# A helical minibinder against a DUF4365 domain-containing protein

The target, a DUF4365 domain-containing protein from Actinomycetes, poses a problem of mixed chemistry. Its site spreads aliphatic, aromatic, polar and charged side chains across strands, loops and a helix, and an 82-residue helical minibinder has to accommodate them together.

Target sequence: MLDARNHQGKFGEDYVRALASAAGLLVYQHDLDQDGVDLGFRLPGRSTGVASPCIEAQIKSWSRGEIKHGVSEWYFNGLNEAQFNRIAGDDFTVPRFLFLVRVPPDNVDYVEFTTEGMLLRHLAYYCSLRLESPIEHPDKKRKRPVRIPVANVLTTRSLLNLVRSVELIARSTA

Starting binder: DVIKDIILMLYTVAQILKVAIKNGGKDPDYLLNGKDLFKQAIKMIKKHPGTKDDKKIKDLIKEVKKKLRELGEEDFIDKLFN

The two are predicted to dock like this:
Amino acid sequence: MLDARNHQGKFGEDYVRALASAAGLLVYQHDLDQDGVDLGFRLPGRSTGVASPCIEAQIKSWSRGEIKHGVSEWYFNGLNEAQFNRIAGDDFTVPRFLFLVRVPPDNVDYVEFTTEGMLLRHLAYYCSLRLESPIEHPDKKRKRPVRIPVANVLTTRSLLNLVRSVELIARSTA
Amino acid sequence: DVIKDIILMLYTVAQILKVAIKNGGKDPDYLLNGKDLFKQAIKMIKKHPGTKDDKKIKDLIKEVKKKLRELGEEDFIDKLFN
Repeated sequence: MLDARNHQGKFGEDYVRALASAAGLLVYQHDLDQDGVDLGFRLPGRSTGVASPCIEAQIKSWSRGEIKHGVSEWYFNGLNEAQFNRIAGDDFTVPRFLFLVRVPPDNVDYVEFTTEGMLLRHLAYYCSLRLESPIEHPDKKRKRPVRIPVANVLTTRSLLNLVRSVELIARSTA
Repeated sequence: DVIKDIILMLYTVAQILKVAIKNGGKDPDYLLNGKDLFKQAIKMIKKHPGTKDDKKIKDLIKEVKKKLRELGEEDFIDKLFN
């Protein structure tokens, strides 16, 4: 039986896999978890200006987000400094993102069934840390809070567009 | 709680459309995402009829409509509520 923390993490990762499937993306995972990303996403073929563009993401599940008027960003404090450094900066050859999947606090509520199908709860969000500098001498015991724009909802459209944005970045730097 | 879920969705839509307005339409994906999620929020309200009377939900719908009008989306509003 999965413990509650591993259950939450697995559900969030599988939420993103389902979203990637709906977006028509190939999903890959490294053979060893040495590099600190959970999943990669690839658009196959030459349908854009860059052949087979891809992105990578660290995926976090989070049950604590609350609705507050006037707040434009989620405050997420679940990364230690070493984890932050694995996605911070603009020097990765494959762009890296943080995906935050908001989930119910109780795993019995992760899915809802109706005549419309299976609803996976709740919304997921994304942010880029490419404008952040990696922390010198990162401490695995210290947290680095991240602000994730509420406007950056991870949908089939936005996930696909993140992958396609590799084309735009490549063009602007060439 | 379905009311809290609808409030969060509508608030999220308002934030997305705020970005779309700031971009001046240069990133059409924010506008399209905002419209998609607004349809979902309205669908949730229709499935739970008592929710349409909530003051916060009504205020947020007005705010979203105002932002959509600013983006030139009056026809979308008309089709969604007719």

All structures and verdicts on binding here come from computed interfaces, and none has been checked by experiment. Each variant is built on the working design, the best so far, and compared with it. Mutated residues belong to the binder, and the partners they touch belong to the target.

## The binding faces of helices 1 and 2

The first variant combines Met9Phe, Tyr11Glu, Gln15Trp and Lys43Arg. On helix 1, Met9 rests on target Leu123, Tyr11 hydrogen-bonds to the backbone of Gly70 and Val71, and Gln15 lies against Ser72, Val150 and Ala151. Lys43, on helix 2, grazes Glu116. By the model, this variant is far less likely to bind. No reliable pose emerges to explain why, though added bulk and a new charge near nonpolar residues are plausible causes.

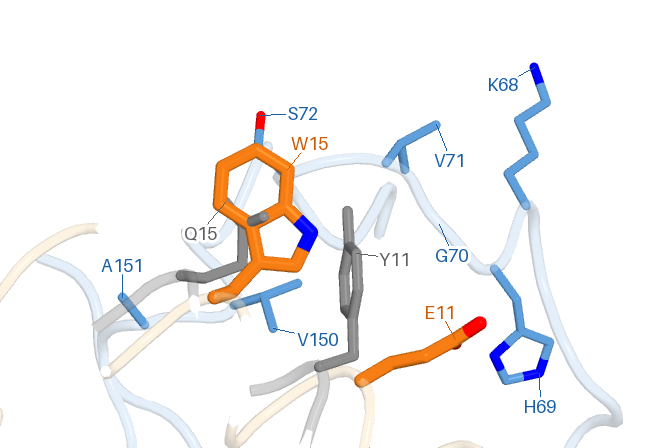
Tyr11Glu and Gln15Trp near target Val71, Ser72 and Val150, with old side chains gray, new ones orange and target residues blue. The close-ups each come from a single predicted structure, whose polar contacts are dashed; the text goes by what most predictions agree on, which may be fewer bonds.

Next come Tyr11Gln, Thr12Ser, Leu32Asn and Asp36Asn. Tyr11 holds the target's Val71 loop and Thr12 touches Val150, while Leu32 leans on Arg157 and Asp36 forms a salt bridge with it. The modelled interaction gets much weaker. Ser12 hydrogen-bonds to target Tyr125, but Gln11 only skims Val150 and neither asparagine finds a lasting partner. Loosening both helices probably outweighs the gains.

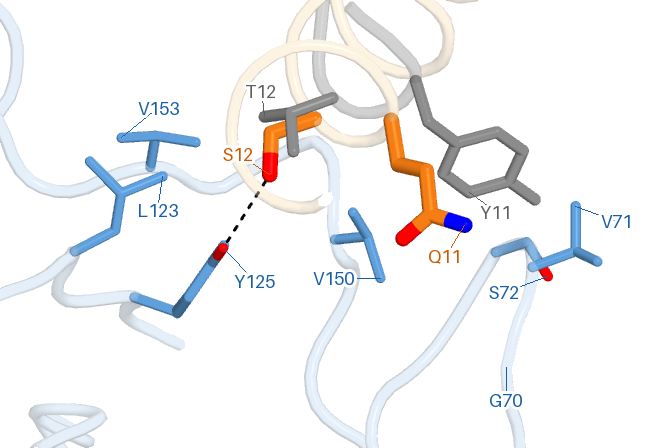
Tyr11Gln and Thr12Ser beside target Val71, Tyr125 and Val150.

Asp5Glu lengthens a helix 1 acid that just reaches target His122. Predicted binding stays about the same. Glu5 lies against His122 and forms a salt bridge with Arg102, a gain perhaps offset by the cost of desolvating and ordering a flexible side chain. Asp5 stays.

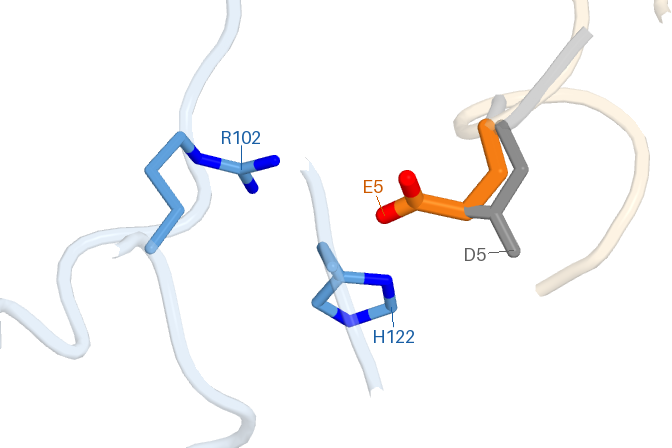
Asp5Glu with target Arg102 and His122.

Leu32Glu puts an acid where leucine leans on target Arg157. The variant is neither a better nor a poorer predicted binder, and is set aside. Glu32 keeps the contact without forming a salt bridge, so neighboring opposite charges need not pair.

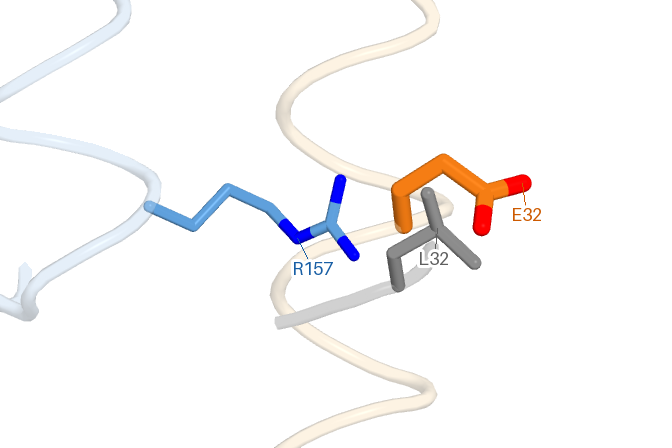
Leu32Glu next to target Arg157.

Gln15Lys changes the residue lying against target Ser72, Val150 and Ala151. It is predicted to destabilize the complex. Lys15 keeps Ser72 and Val150 but loses Ala151, and its charge may be poorly suited to this largely nonpolar spot.

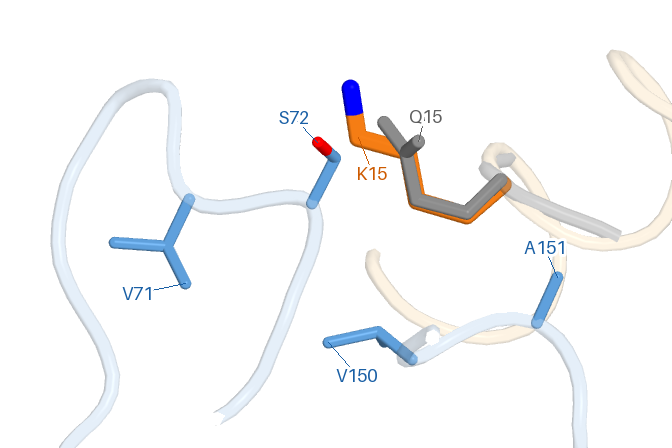
Gln15Lys among target Ser72, Val150 and Ala151.

Ile7Ala, Leu8Met, Thr12Gln and Leu32Ile arrive together. Ile7 has no consistent partner, Leu8 sits on target Ile67 and Trp74, Thr12 on Val150, and Leu32 on Arg157. The result is a far poorer predicted binder, so the starting sequence remains the working design. Without a dependable pose, disturbed packing at positions 8 and 12 is only a guess.

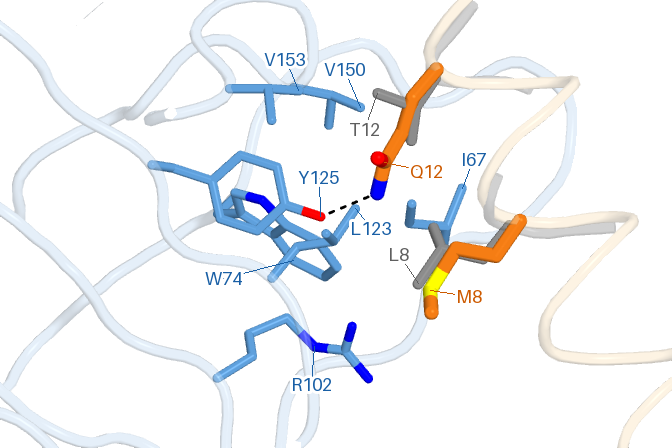
Thr12Gln and Leu8Met facing target Ile67, Trp74 and Val150.

## Helix 2 beside target Thr155

Asn33Asp swaps an amide that hydrogen-bonds to target Thr155 for an acid of similar shape. The modelled interaction gets stronger, and the mutation enters the working design. Asp33 keeps the hydrogen bond, settles against Thr155 and Arg157, and forms a salt bridge with the arginine. A well-placed charge likely explains the gain, even though binder Tyr30 loses its hydrogen bond to target Asn152.

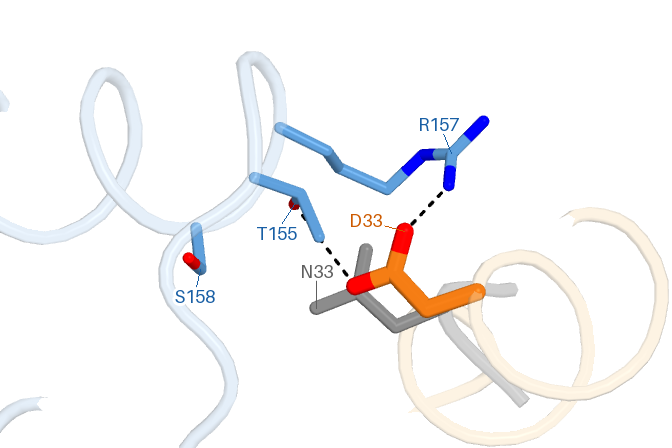
Asn33Asp with target Thr155, Arg157 and Ser158.

## Helix 1 along the target's loops

Tyr11Phe removes the hydroxyl from a residue that now touches target Ile67 and Val150 and hydrogen-bonds to the backbone of Lys68 and Val71. By the model, binding is about as likely as before, and Tyr11 stays. Phe11 gives up those bonds but contacts Ile67, Ser72 and Val150, suggesting that the ring does most of the work.

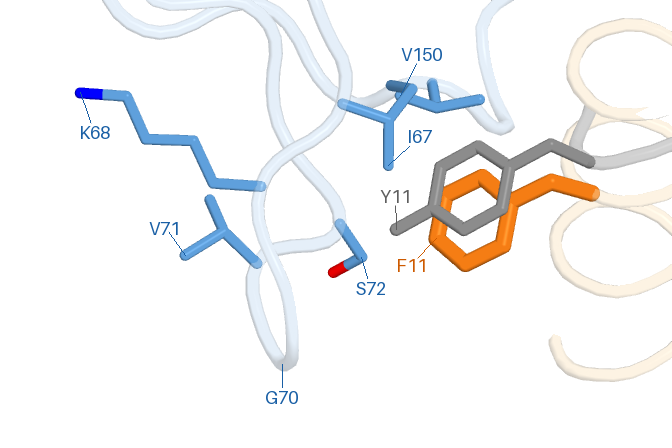
Tyr11Phe beside target Ile67, Lys68, Val71 and Val150.

Ile16Ala trims a side chain resting on target Ala151 and Val153. This is predicted to stabilize the complex and is carried forward. Ala16 itself hardly reaches Ala151, but binder Leu8 gains target Leu123, Tyr11 bonds to the Gly70 backbone, and Tyr30 recovers its bond to Asn152. Removing bulk seems to let the neighbors seat better.

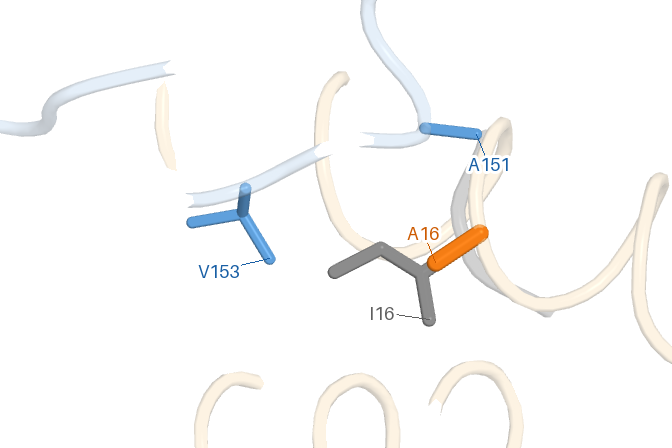
Ile16Ala opposite target Ala151 and Val153.

Another variant joins Tyr11Phe, Ala16Gly, Leu32His and Leu37Phe. Tyr11 engages the target's Val71 loop, Ala16 grazes Ala151, Leu32 meets Arg157, and Leu37 rests on Leu123. Predicted binding weakens sharply. His32 hydrogen-bonds to Arg157 and Phe37 lies on Val153 and Thr155, while binder Leu8 loses Arg102 and Leu123. Since Tyr11Phe alone makes little difference, likelier causes include glycine loosening helix 1 or the new rings displacing helix 2.

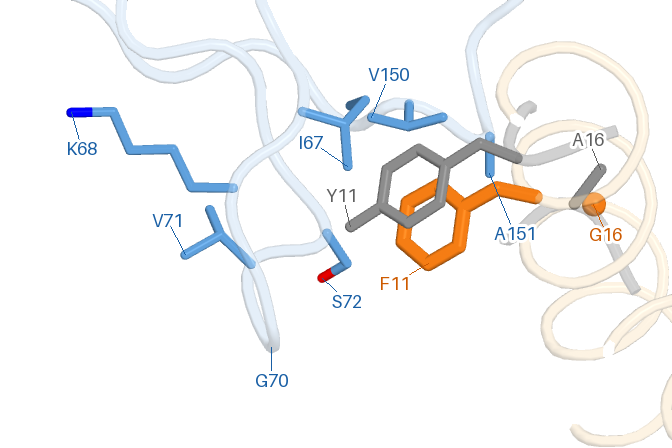
Tyr11Phe and Ala16Gly near target Ile67, Val71, Val150 and Ala151.

## Helix 3 and the ends of helix 1

Lys67His alters a residue on the binder's helix 3 with no regular target partner. The modelled interaction is essentially unchanged, and the mutation is not kept. His67 also stays clear of the target, which probably explains the indifference.

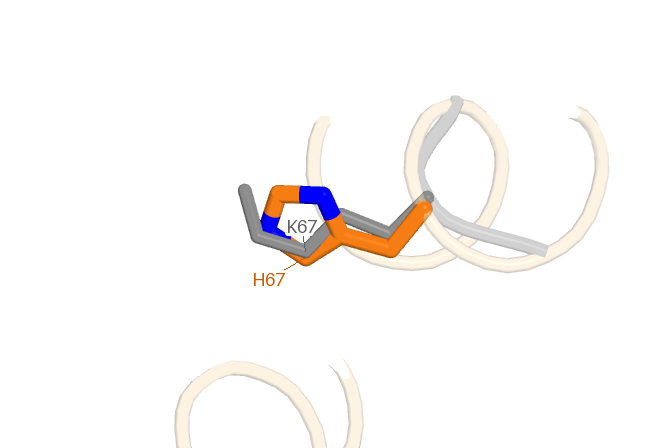
Lys67His on the binder, with no target residue near enough to draw.

Val19Thr introduces a hydroxyl where valine touches target Ala151. The variant is a comparable predicted binder, and Val19 stays. Thr19 makes only glancing contact with Ala151, suggesting that this contact contributes little.

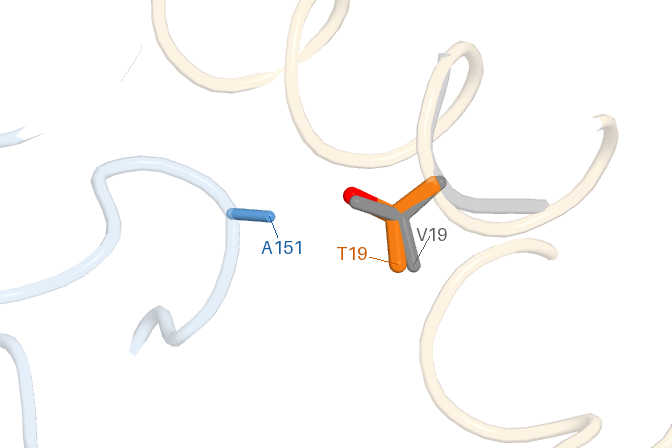
Val19Thr next to target Ala151.

Asp5Phe, Leu8Val, Val19Tyr and Asp29Glu are tested as a set. Asp5 pairs with target Arg121, and Leu8 nestles among Ile67, Trp74, Arg102 and Leu123. Val19 touches Ala151, while Asp29 meets Arg157 and hydrogen-bonds to Asn161. The set is predicted to destabilize the complex. Glu29 keeps its partners, but Phe5 forfeits the salt bridge, Val8 falls short of Arg102 and Leu123, and Tyr19 only brushes Ala151. The helix 1 losses plausibly share the blame.

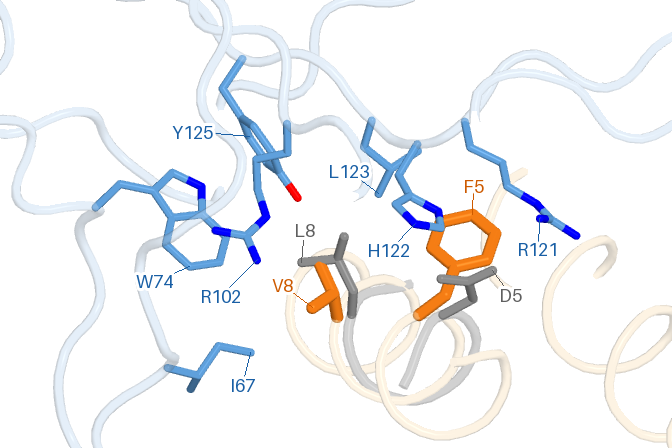
Leu8Val and Asp5Phe with target Trp74, Arg102, Arg121, His122 and Leu123.

## The central patch and its flanks

The next variant carries Leu8Glu, Thr12Leu, Lys43His and Lys47Tyr. Leu8 occupies the patch around target Trp74, Thr12 hydrogen-bonds to Tyr125 and touches Val153, and both lysines form salt bridges with Glu116. By the model, binding becomes much less likely. Glu8 retains only Ile67, and Leu12 packs more widely but loses the hydrogen bond. Both salt bridges disappear, although Tyr47 hydrogen-bonds to Glu116. An acid on a nonpolar patch is probably costly, but its share cannot be separated.

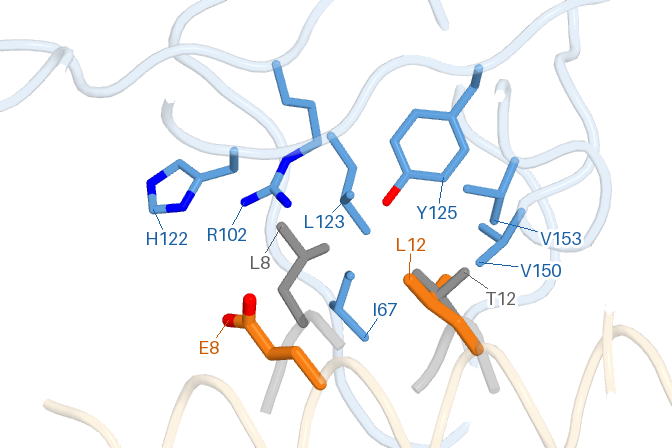
Thr12Leu and Leu8Glu among target Ile67, Leu123, Tyr125 and Val153.

Tyr11Phe, Gln15Ala, Asp29Val and Lys56Met span all three helices. Tyr11 bonds to the backbone of the target's Val71 loop, Gln15 lies on Ser72, Val150 and Ala151, and Asp29 meets Arg157 and Asn161. Lys56 has no lasting partner. This is a better predicted binder and becomes the working design. Phe11 fits against Ile67, Val71, Val150 and now Trp74, while Ala15 keeps Val150 and Ala151. Val29 spans Arg157, Ser158 and Asn161, and Met56 just reaches Ile67. Trading polar groups for compact nonpolar packing may lower the cost of shedding water, though no single mutation can take the credit.

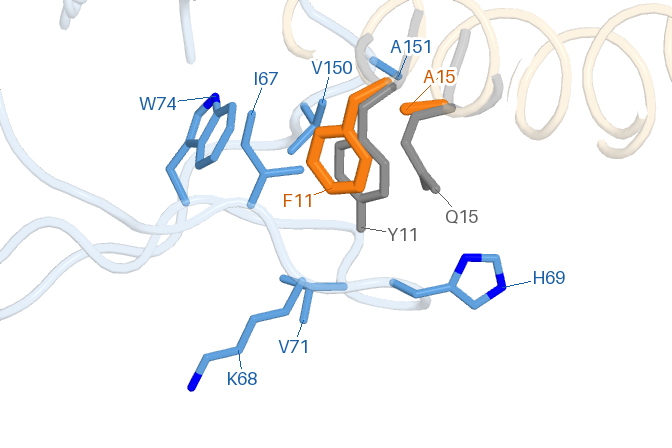
Tyr11Phe and Gln15Ala against target Ile67, Val71, Trp74, Val150 and Ala151.

Asp27Asn neutralizes a binder loop residue in faint contact with target Asn161. Predicted binding holds level, and Asp27 stays. Asn27 is just as marginal, so charge here appears unimportant.

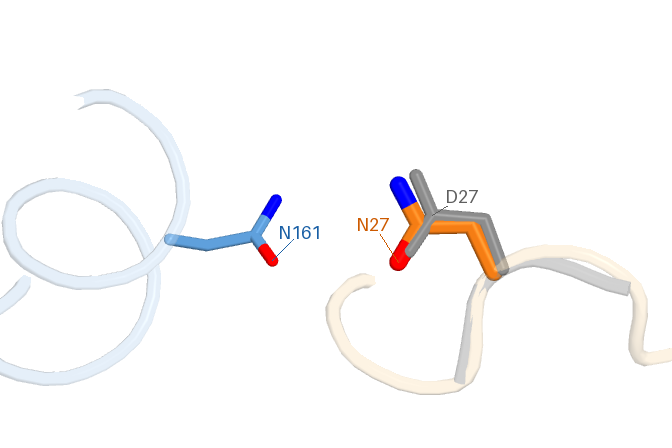
Asp27Asn near target Asn161.

Leu8Met, Phe11Arg, Leu32Ser and Asp33Asn alter both binding helices. Leu8 and Phe11 share target Ile67 and Trp74, Leu32 leans on Arg157, and Asp33 links Thr155 and Arg157. The modelled interaction gets weaker. Met8 keeps Ile67 and Trp74 but leaves Arg102, His122 and Leu123. Arg11 holds only Ile67, bonding to its backbone. Ser32 still touches Arg157, and Asn33 bonds to Thr155 and the Val153 backbone but lacks the salt bridge. Lost nonpolar packing and lost charge pairing probably both contribute.

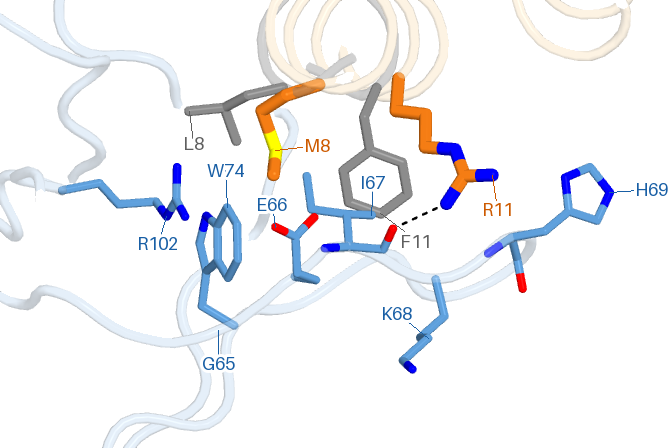
Leu8Met and Phe11Arg beside target Glu66, Ile67, Trp74 and Arg102.

## The whole interface

The best design overall carries Tyr11Phe, Gln15Ala, Ile16Ala, Asp29Val, Asn33Asp and Lys56Met. It is a far better predicted binder than the start, and its interface is modelled with confidence.

Final binder: DVIKDIILMLFTVAAALKVAIKNGGKDPVYLLDGKDLFKQAIKMIKKHPGTKDDKMIKDLIKEVKKKLRELGEEDFIDKLFN

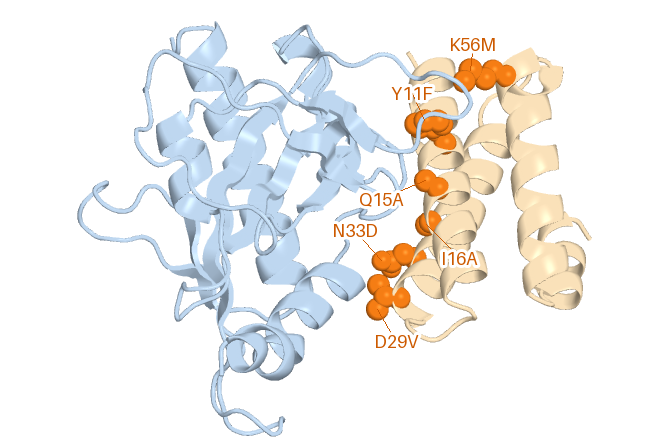
The final complex, with the target pale blue, the binder pale orange and side chains that differ from the start as orange spheres.

On helix 1, the predictions favor leucine at position 8 and an aromatic ring at 11, together covering target Ile67, Val71, Trp74, Leu123 and Val150. The ring's hydroxyl appears dispensable. Binder Thr12 adds a hydrogen bond to Tyr125, although positions 8 and 12 are only ever changed alongside others. Alanine is favored over isoleucine at 16, and alanine at 15 belongs to a favorable combination.

On helix 2, the clearest predicted preference is for aspartate at 33, linking target Thr155 and Arg157. Binder Val29, Leu32 and Asp36 surround the same arginine, and Leu37 covers target Leu123 and Val153. At the edges, binder Asp5 pairs with Arg121 and Lys47 with Glu116.

The predictions argue against lysine at 15 and, less directly, against charged or polar replacements for Leu8 and the ring at 11. The single mutations tried at 5, 19, 27, 32 and 67 make little difference. What the model favors is a close-fitting nonpolar face without excess bulk, flanked by charges positioned to pair.